The target is a MobA-like NTP transferase domain-containing protein.

Target sequence: MLPAVIVLAAGLSRRFGDADKLMALLRGRPMVAHVLDTVRAVEAGQRVVVTQAGSGVLALAEGFDVVVNPDPEAGMGLSIALGVAALRPDVEAVFFALGDMPFVETSVFGVLAAVEADIVVPEYDGRQGHPVLFRRACFEELRRLDGQAGARRVIENGWYNVTILGMPGNGGLIDLDTPEDFDR

Starting nanobody, numbered sequentially along its chain: QVQLVESGGGLVQAGDSLTLSCAASGRTLDVLTMGWFRQHPGKEREFVASIQLISGKTYYADSVKGRFTISRDDVKNMVYLQMNSLKPEDTAVYYCAASFIQRADGYMENPNYWGQGTQVTVSS

A model of the two together, with the target as the first chain:
């Protein structure tokens, strides 16, 4: 079965004031649109985007199941849990992609999906990055995440086979957080 | 934190029309999809219709297409199911449902909130 992809797109950046940084223009298009377009090009069994009420992401989410996180300030753990809860029963693996990391390439997903492990973590220039692949064995624990806990707790708890795979480039390390970052 | 209250059920004859209403209250800003399910005696709940609250797009089960229409009133936080040309096989308890998930295919799976249900009985 083809993996699902969950795009995590809930939250506000205070470095943008009250503006939604995901909607800030990068090369003439909203930053999150780059991520959504990349994920649309992935051969995926299901595409999910987790966002928040009133977000401009909703208008860009064609081809995605949309999930609203009612408490996006609680941290990324709730977004992950809600995204996994929206997966169809036959999904055997899921990637998490971040809505503020527009430089991840589509080809990375296929390379990571070919690795047999419970968790596959890409490594770019010695640093672990994104997207991260989780197989079904992890799903119950991912569903239990809340608040500030992210997927790292699941990666590091010692219960799962984790493979770290070296990747070329650095697109999976780059998130855009401040207006100055958008000059890339 | 969303409450759903259905109304408008009752006993009608085959060929009649009936309108069901669903009032939503509570924290409704997070709701992306509302819809209707029905449960025949001894059966599981089945999807009837949905409406996506932002786009206004509607979706229908094959068994009700052309006869049922789902609509909404944003000001009143109301969703309606207009049921025309009713048949005895439409006899069921009808449930309003709400979800903070919008599926790309329009169907609702595992809605987050349910109403208590309203009986529709269609006599021949």
């Amino acid at each position: 079965m083809l993996p699902a992809v969950i795009v995590l797109a809930a939250g506000l950046s205070r470095r943008f004031g009250d503006a939604d940084k995901l909607m800030a223009l990068l090369r003439g298009r909203p930053m999150v649109a780059h991520v959504l377009d990349t994920v649309r090009a992935v051969e995926a069994g299901q595409r999910v985007v987790v966002t928040q009420a009133g977000s401009g992401v909703l208008a860009l989410a064609e081809g995605f199941d949309v999930v609203v996180n009612p408490d996006p300030e609680a941290g990324m753990g709730l977004s992950i849990a809600l995204g996994v809860a929206a997966l169809r029963p036959d999904v055997e693996a899921v990637f998490f992609a971040l809505g503020d990391m527009p430089f991840v390439e589509t080809s990375v997903f296929g390379v990571l999906a070919a690795v047999e492990a419970d968790i596959v973590v890409p490594e770019y220039d010695g640093r672990q990055g994104h997207p991260v692949l989780f197989r079904r064995a992890c799903f119950e624990e991912l569903r239990r995440l809340d608040g500030q806990a992210g997927a790292r707790r699941v990666i590091e708890n010692g219960w799962y086979n984790v493979t770290i795979l070296g990747m070329p480039g650095n697109g999976g390390l780059i998130d855009l957080d401040t207006p100055e970052d958008f000059d890339r | 934190q969303v409450q759903l209250v259905e109304s408008g059920g009752g006993l009608v004859q085959a060929g009649d029309s009936l309108t069901l209403s669903c009032a939503a209250s509570g924290r409704t800003l997070d709701v992306l999809t509302m819809g209707w399910f029905r449960q025949h005696p001894g059966k599981e709940r089945e999807f009837v219709a949905s409406i996506q609250l932002i786009s206004g797009k509607t979706y229908y089960a094959d068994s009700v297409k052309g006869r049922f229409t789902i609509s909404r009133d944003d000001v009143k936080n109301m969703v309606y199911l207009q049921m025309n040309s009713l048949k005895p096989e439409d006899t069921a308890v009808y449930y309003c449902a709400a979800s903070f998930i919008q599926r790309a295919d329009g169907y609702m799976e595992n809605p987050n909130y349910w109403g208590q249900g309203t009986q529709v009985t269609v006599s021949s």

All structures here were computed rather than measured, so every effect on binding is a prediction.

The first variant made two swaps in the binder's CDR3, R103Y and Y107T. R103 had formed a salt bridge with target D65 and hydrogen-bonded to the target's A86 backbone, close to target R88; Y107 had no steady contact. The result was a large predicted affinity gain, and this became the running best. Y103 kept the hydrogen bond and lay against target D65 and R88, while R88 gained a hydrogen bond from binder T107 and a salt bridge from binder E109. Giving R88 partners in place of a like charge may have helped, though neither swap was tested alone.

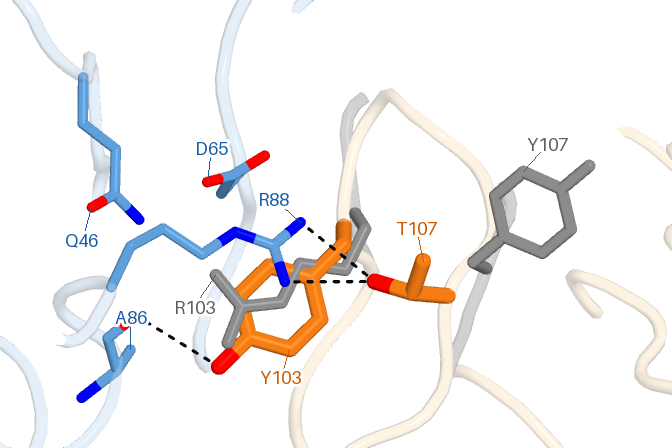
R103Y and Y107T near target Q46, D65, A86 and R88, with old side chains gray, new ones orange and target residues blue. In every panel, a dashed line is a polar contact in that particular model; the discussion ignores those that don't recur across predictions.

A104Y replaced a CDR3 alanine whose backbone hydrogen-bonded to target D65. Predicted affinity held steady, and alanine stayed. The tyrosine kept that bond, touched target G63 and hydrogen-bonded to target E62, but these additions brought no evident benefit.

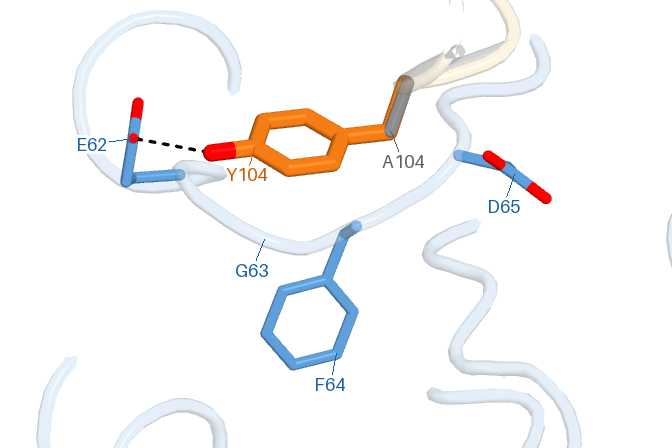
A104Y beside target E62, G63, F64 and D65.

F100L changed a CDR3 residue that rested on target P70 and hydrogen-bonded, backbone to backbone, with target V68. It strengthened modelled binding and joined the running best. Leucine made the same contacts, so they do not explain the gain; perhaps it fitted more easily than the rigid ring.

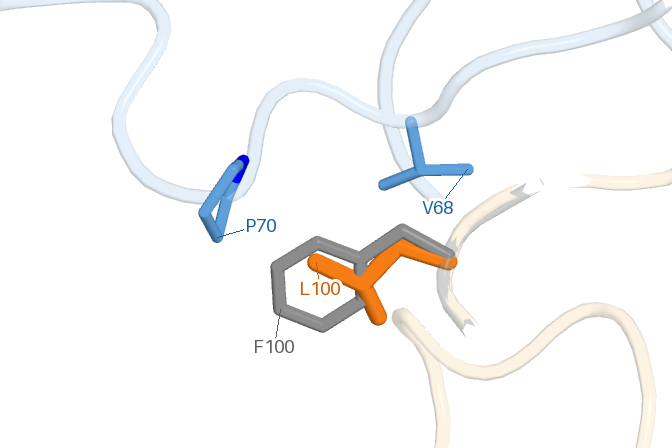
F100L with target V68 and P70.

Next, R27I in CDR1 was paired with Y103R. R27 had hydrogen-bonded to the target's P70 backbone, while Y103 touched target D65, A86 and R88. The pair was predicted to leave binding about unchanged and was not kept. R103 regained its salt bridge to target D65, and binder L29, L32 and I54 found new hydrophobic contacts, possibly offsetting those lost at binder positions 27, 100 and 107. Arginine at 103 therefore seemed tolerable despite its charge.

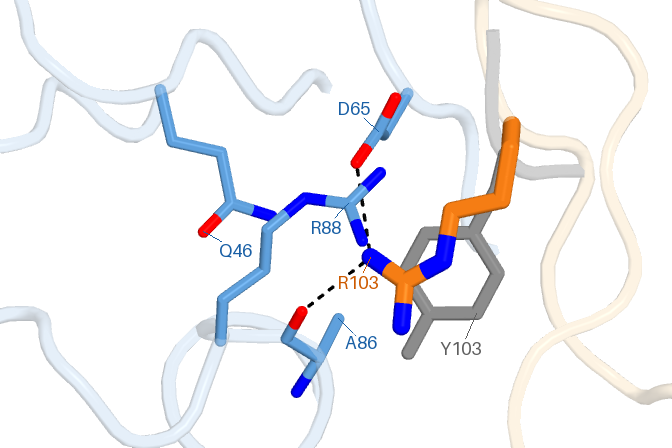
Y103R among target Q46, D65, A86 and R88.

Y103Q alone exchanged the same ring, lying against target D65 and R88, for a flexible amide. It gave a large predicted affinity loss, so tyrosine stayed. The binder could no longer be placed reliably on the target, suggesting that the ring's broad face had helped seat CDR3.

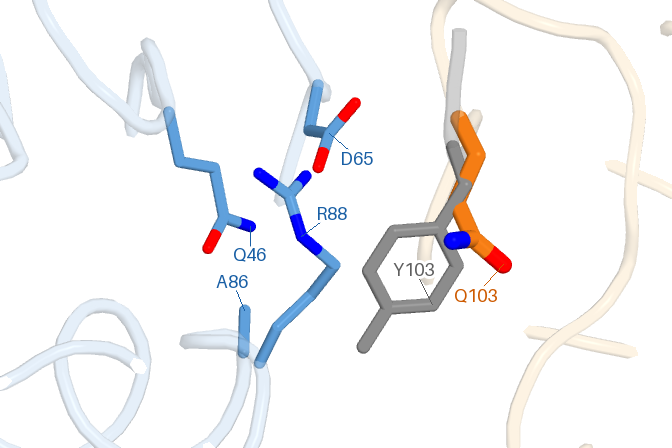
Y103Q with target Q46, D65, A86 and R88.

I101V and E109I came together in CDR3. I101 had nestled against target V67 and A86, while E109 now only grazed target R88. Predicted affinity improved, and both swaps entered the running best. The smaller V101 kept the same partners, and I109 leaned on target R88, which lost its contacts with binder Y103 and T107. Arginine's carbon stem offers a surface for hydrophobic side chains, but either swap could have supplied the gain.

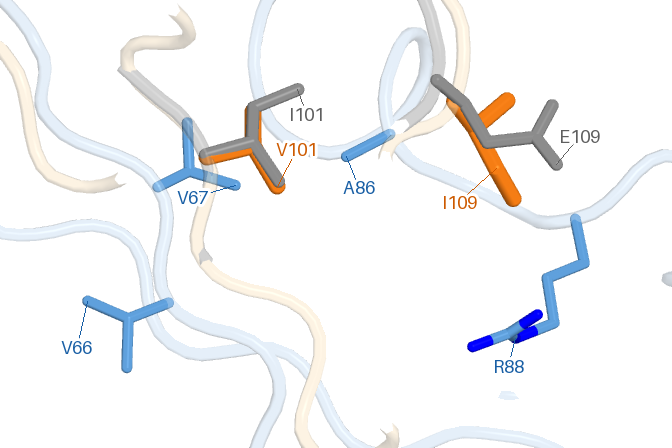
I101V and E109I near target V66, V67, A86 and R88.

T107E put an acid where the binder's threonine just brushed target R88. It left modelled binding essentially unchanged and was set aside. E107 formed a salt bridge with R88, perhaps adding little because binder D105 already paired with that charge.

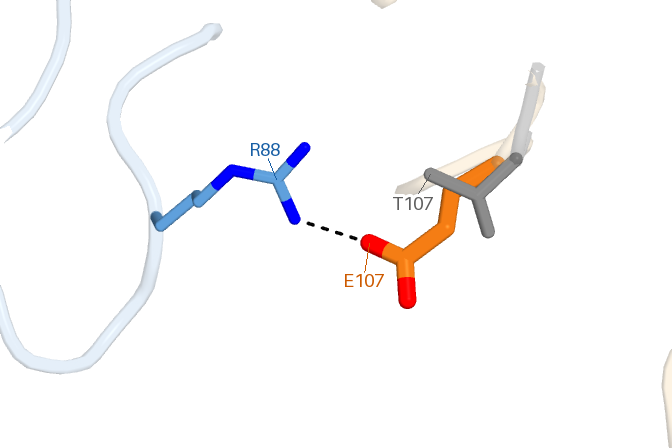
T107E beside target R88.

R27M and Y103F replaced the binder residues that hydrogen-bonded to the target backbone at P70 and A86, respectively. Binding was predicted to stay about level, and the running best stood. Both bonds disappeared, as did binder L100's contacts, but F103 lay against target D65 and R88, and binder L32 and A104 gained packing. The ring at 103 may have mattered more than its hydroxyl.

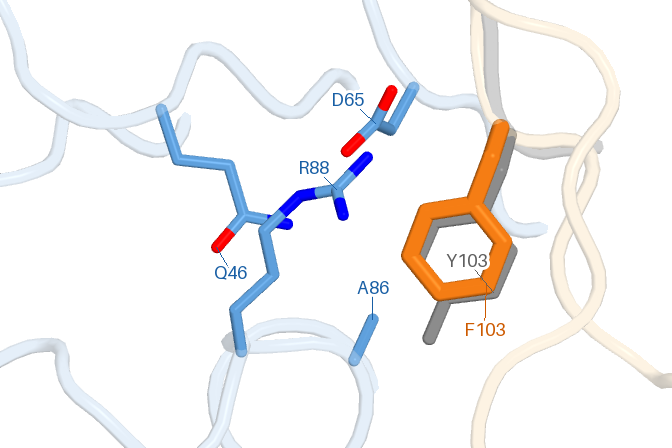
Y103F among target Q46, D65, A86 and R88.

D105Y replaced the CDR3 aspartate that formed a salt bridge with target R88. The outcome was a predicted affinity loss, and aspartate was retained. Y105 touched target G63 instead, while binder V101 and Y103 lost their hold on target A86. The charge pair probably helped anchor this part of the loop.

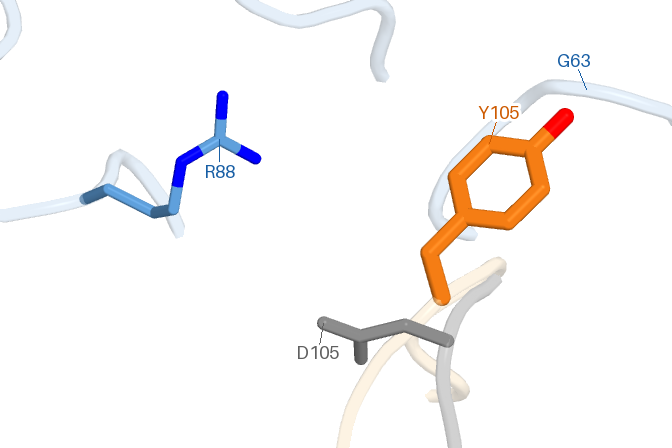
D105Y with target G63 and R88.

R27I returned alongside Y103K, again changing the binder's partner for target P70 and its ring beside target D65 and A86. Predicted affinity declined sharply, and neither swap was kept. K103 formed a salt bridge with target D65, but I27 made no steady contact, binder L100 let go of the target, and binder D105 lost its bridge to R88. Since R27I had been tolerated with arginine, lysine was the likelier cause, perhaps because it lacks arginine's flat end group, although the running best had changed in between.

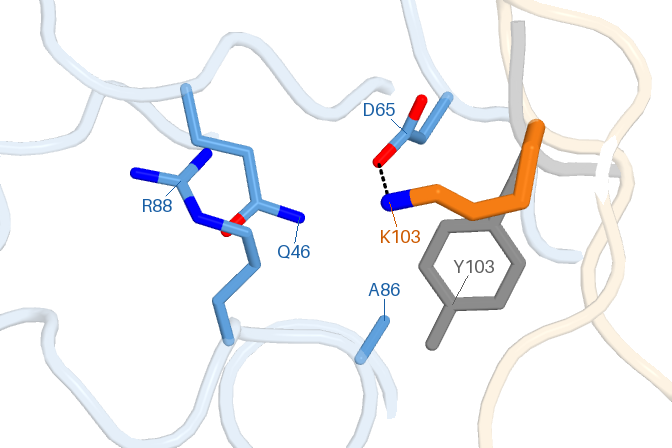
Y103K near target Q46, D65, A86 and R88.

R27N and Y103S put small polar residues at those same binder positions, which had reached target P70, D65 and A86. The pair greatly weakened modelled binding and was dropped. No dependable bound arrangement emerged, echoing glutamine at 103, though R27N may have contributed.

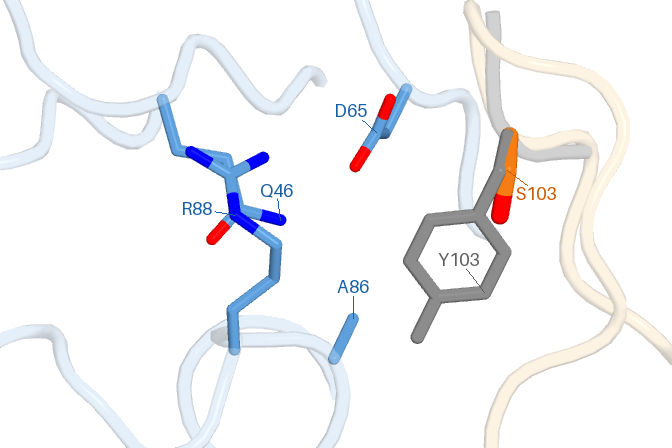
Y103S with target Q46, D65, A86 and R88.

L100I and Q102T altered the CDR3 residues whose backbones paired with target V68 and V66; L100 also touched target P70. The variant was predicted to weaken binding and was not adopted. The backbone bonds survived, but I100 no longer reached P70. Both new side chains branch close to the backbone, which generally suits strands, but here the lost packing may have counted for more.

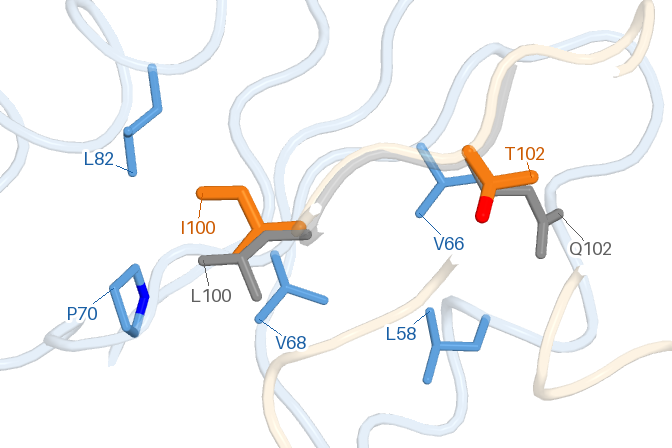
L100I and Q102T among target L58, V66, V68, P70 and L82.

Y103W enlarged the binder's ring beside target D65 and A86, while T107S trimmed a residue that skimmed target R88. A large predicted affinity loss followed, leaving the running best in place. W103 pressed against target D65, A86 and R88 without the backbone hydrogen bond, binder V101 lost touch with A86, and S107 made no steady contact. The bulkier ring may have displaced the loop, though its effect was not isolated.

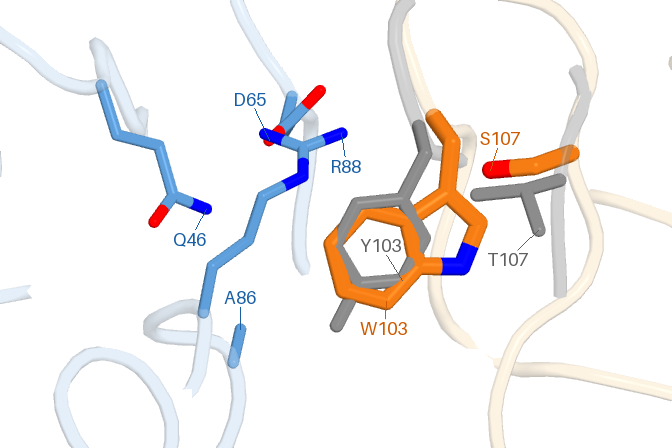
Y103W and T107S near target Q46, D65, A86 and R88.

In CDR1, L32P replaced a leucine that sat against target V66 and V68. Predicted affinity held steady, and proline was not carried forward. P32 touched only V68, which binder D30 no longer reached. The contacts do not explain why these losses were tolerated.

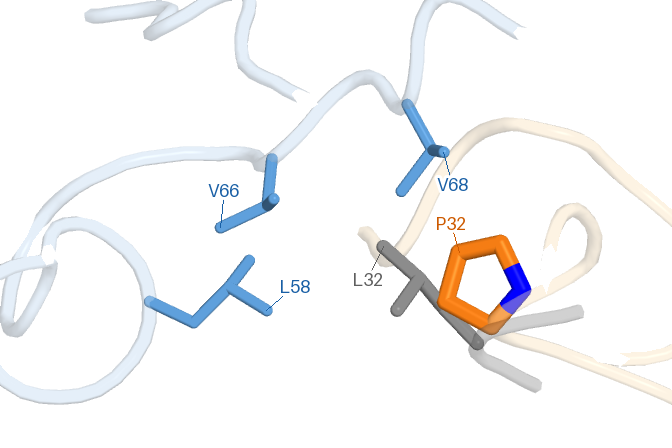
L32P with target L58, V66 and V68.

V101L lengthened the CDR3 side chain facing target V67 and A86. It weakened modelled binding, so valine stayed. Leucine touched the same residues, leaving the cause uncertain; valine's early branching may have better suited this extended stretch of backbone.

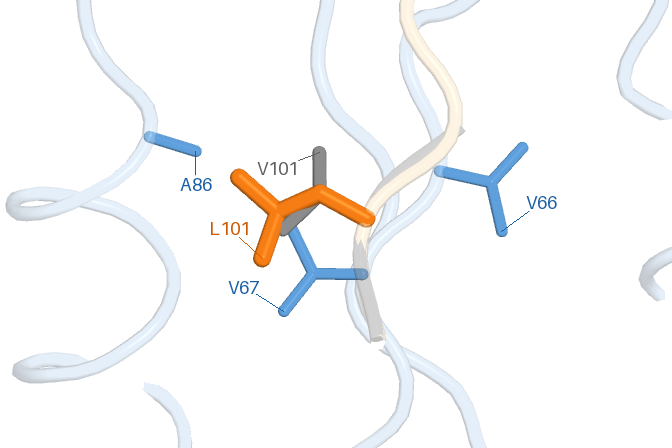
V101L beside target V66, V67 and A86.

L32I revisited the CDR1 leucine lying on target V66 and V68. It was predicted to strengthen binding and became part of the running best. Isoleucine kept the same partners, so a closer fit against the two valines is plausible but only an inference.

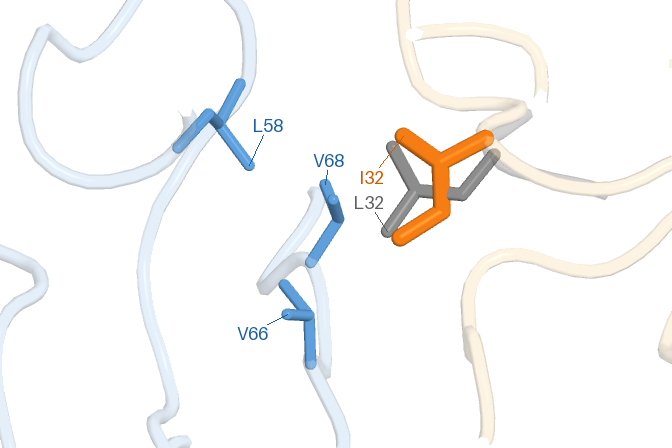
L32I near target L58, V66 and V68.

D30W in CDR1 was combined with D105S in CDR3. D30 had rested against target V68 and P70, and D105 had paired with target R88. The variant gave a large predicted affinity loss and was discarded. W30 kept the old partners, but S105 made no steady contact and binder I109 came away from R88. Losing the salt bridge probably hurt, as with D105Y, though tryptophan's bulk may also have played a part.

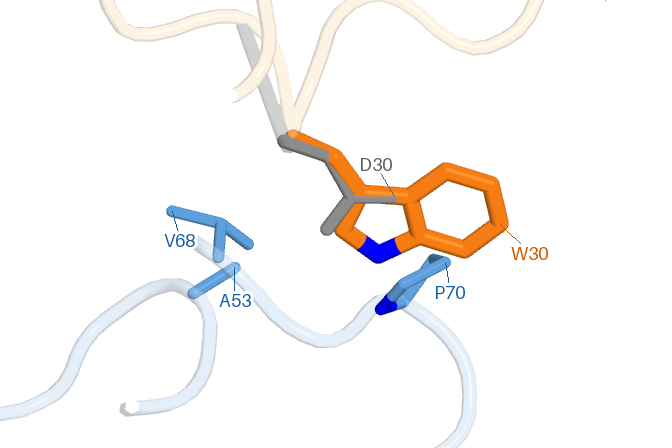
D30W with target A53, V68 and P70.

The best design overall carried L32I, F100L, I101V, R103Y, Y107T and E109I. Its interface was modelled with confidence, and it was predicted to bind far better than the starting nanobody.

Final sequence: QVQLVESGGGLVQAGDSLTLSCAASGRTLDVITMGWFRQHPGKEREFVASIQLISGKTYYADSVKGRFTISRDDVKNMVYLQMNSLKPEDTAVYYCAASLVQYADGTMINPNYWGQGTQVTVSS

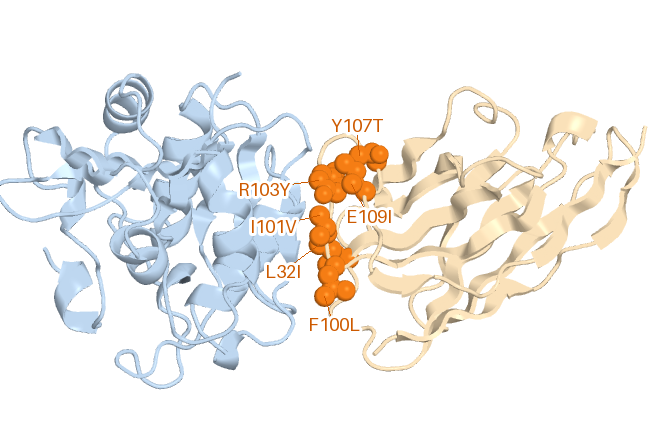
The final complex, with the target pale blue, the binder pale orange and side chains that differ from the start as orange spheres.

The predictions favored a binder whose CDR3 ran along the target strand from D65 to V68, held by backbone hydrogen bonds from binder L100, Q102 and A104. Around that pairing they favored aliphatic side chains of particular shapes: leucine at 100 against target P70, valine at 101 against target V67, and isoleucine at 32 against target V66 and V68. Binder R27 and D30 added contacts around target P70.

Target R88 was best served by aspartate at binder position 105, with I109 alongside. Binder position 103 appeared to need a flat group of moderate size next to target D65: tyrosine, with phenylalanine and arginine tolerated in paired swaps. The predictions argued against glutamine there and, less directly, against lysine, serine and tryptophan. They also disfavored removing D105, placing leucine at 101, and combining L100I with Q102T, while extra contacts from tyrosine at 104 or glutamate at 107 earned no clear gain.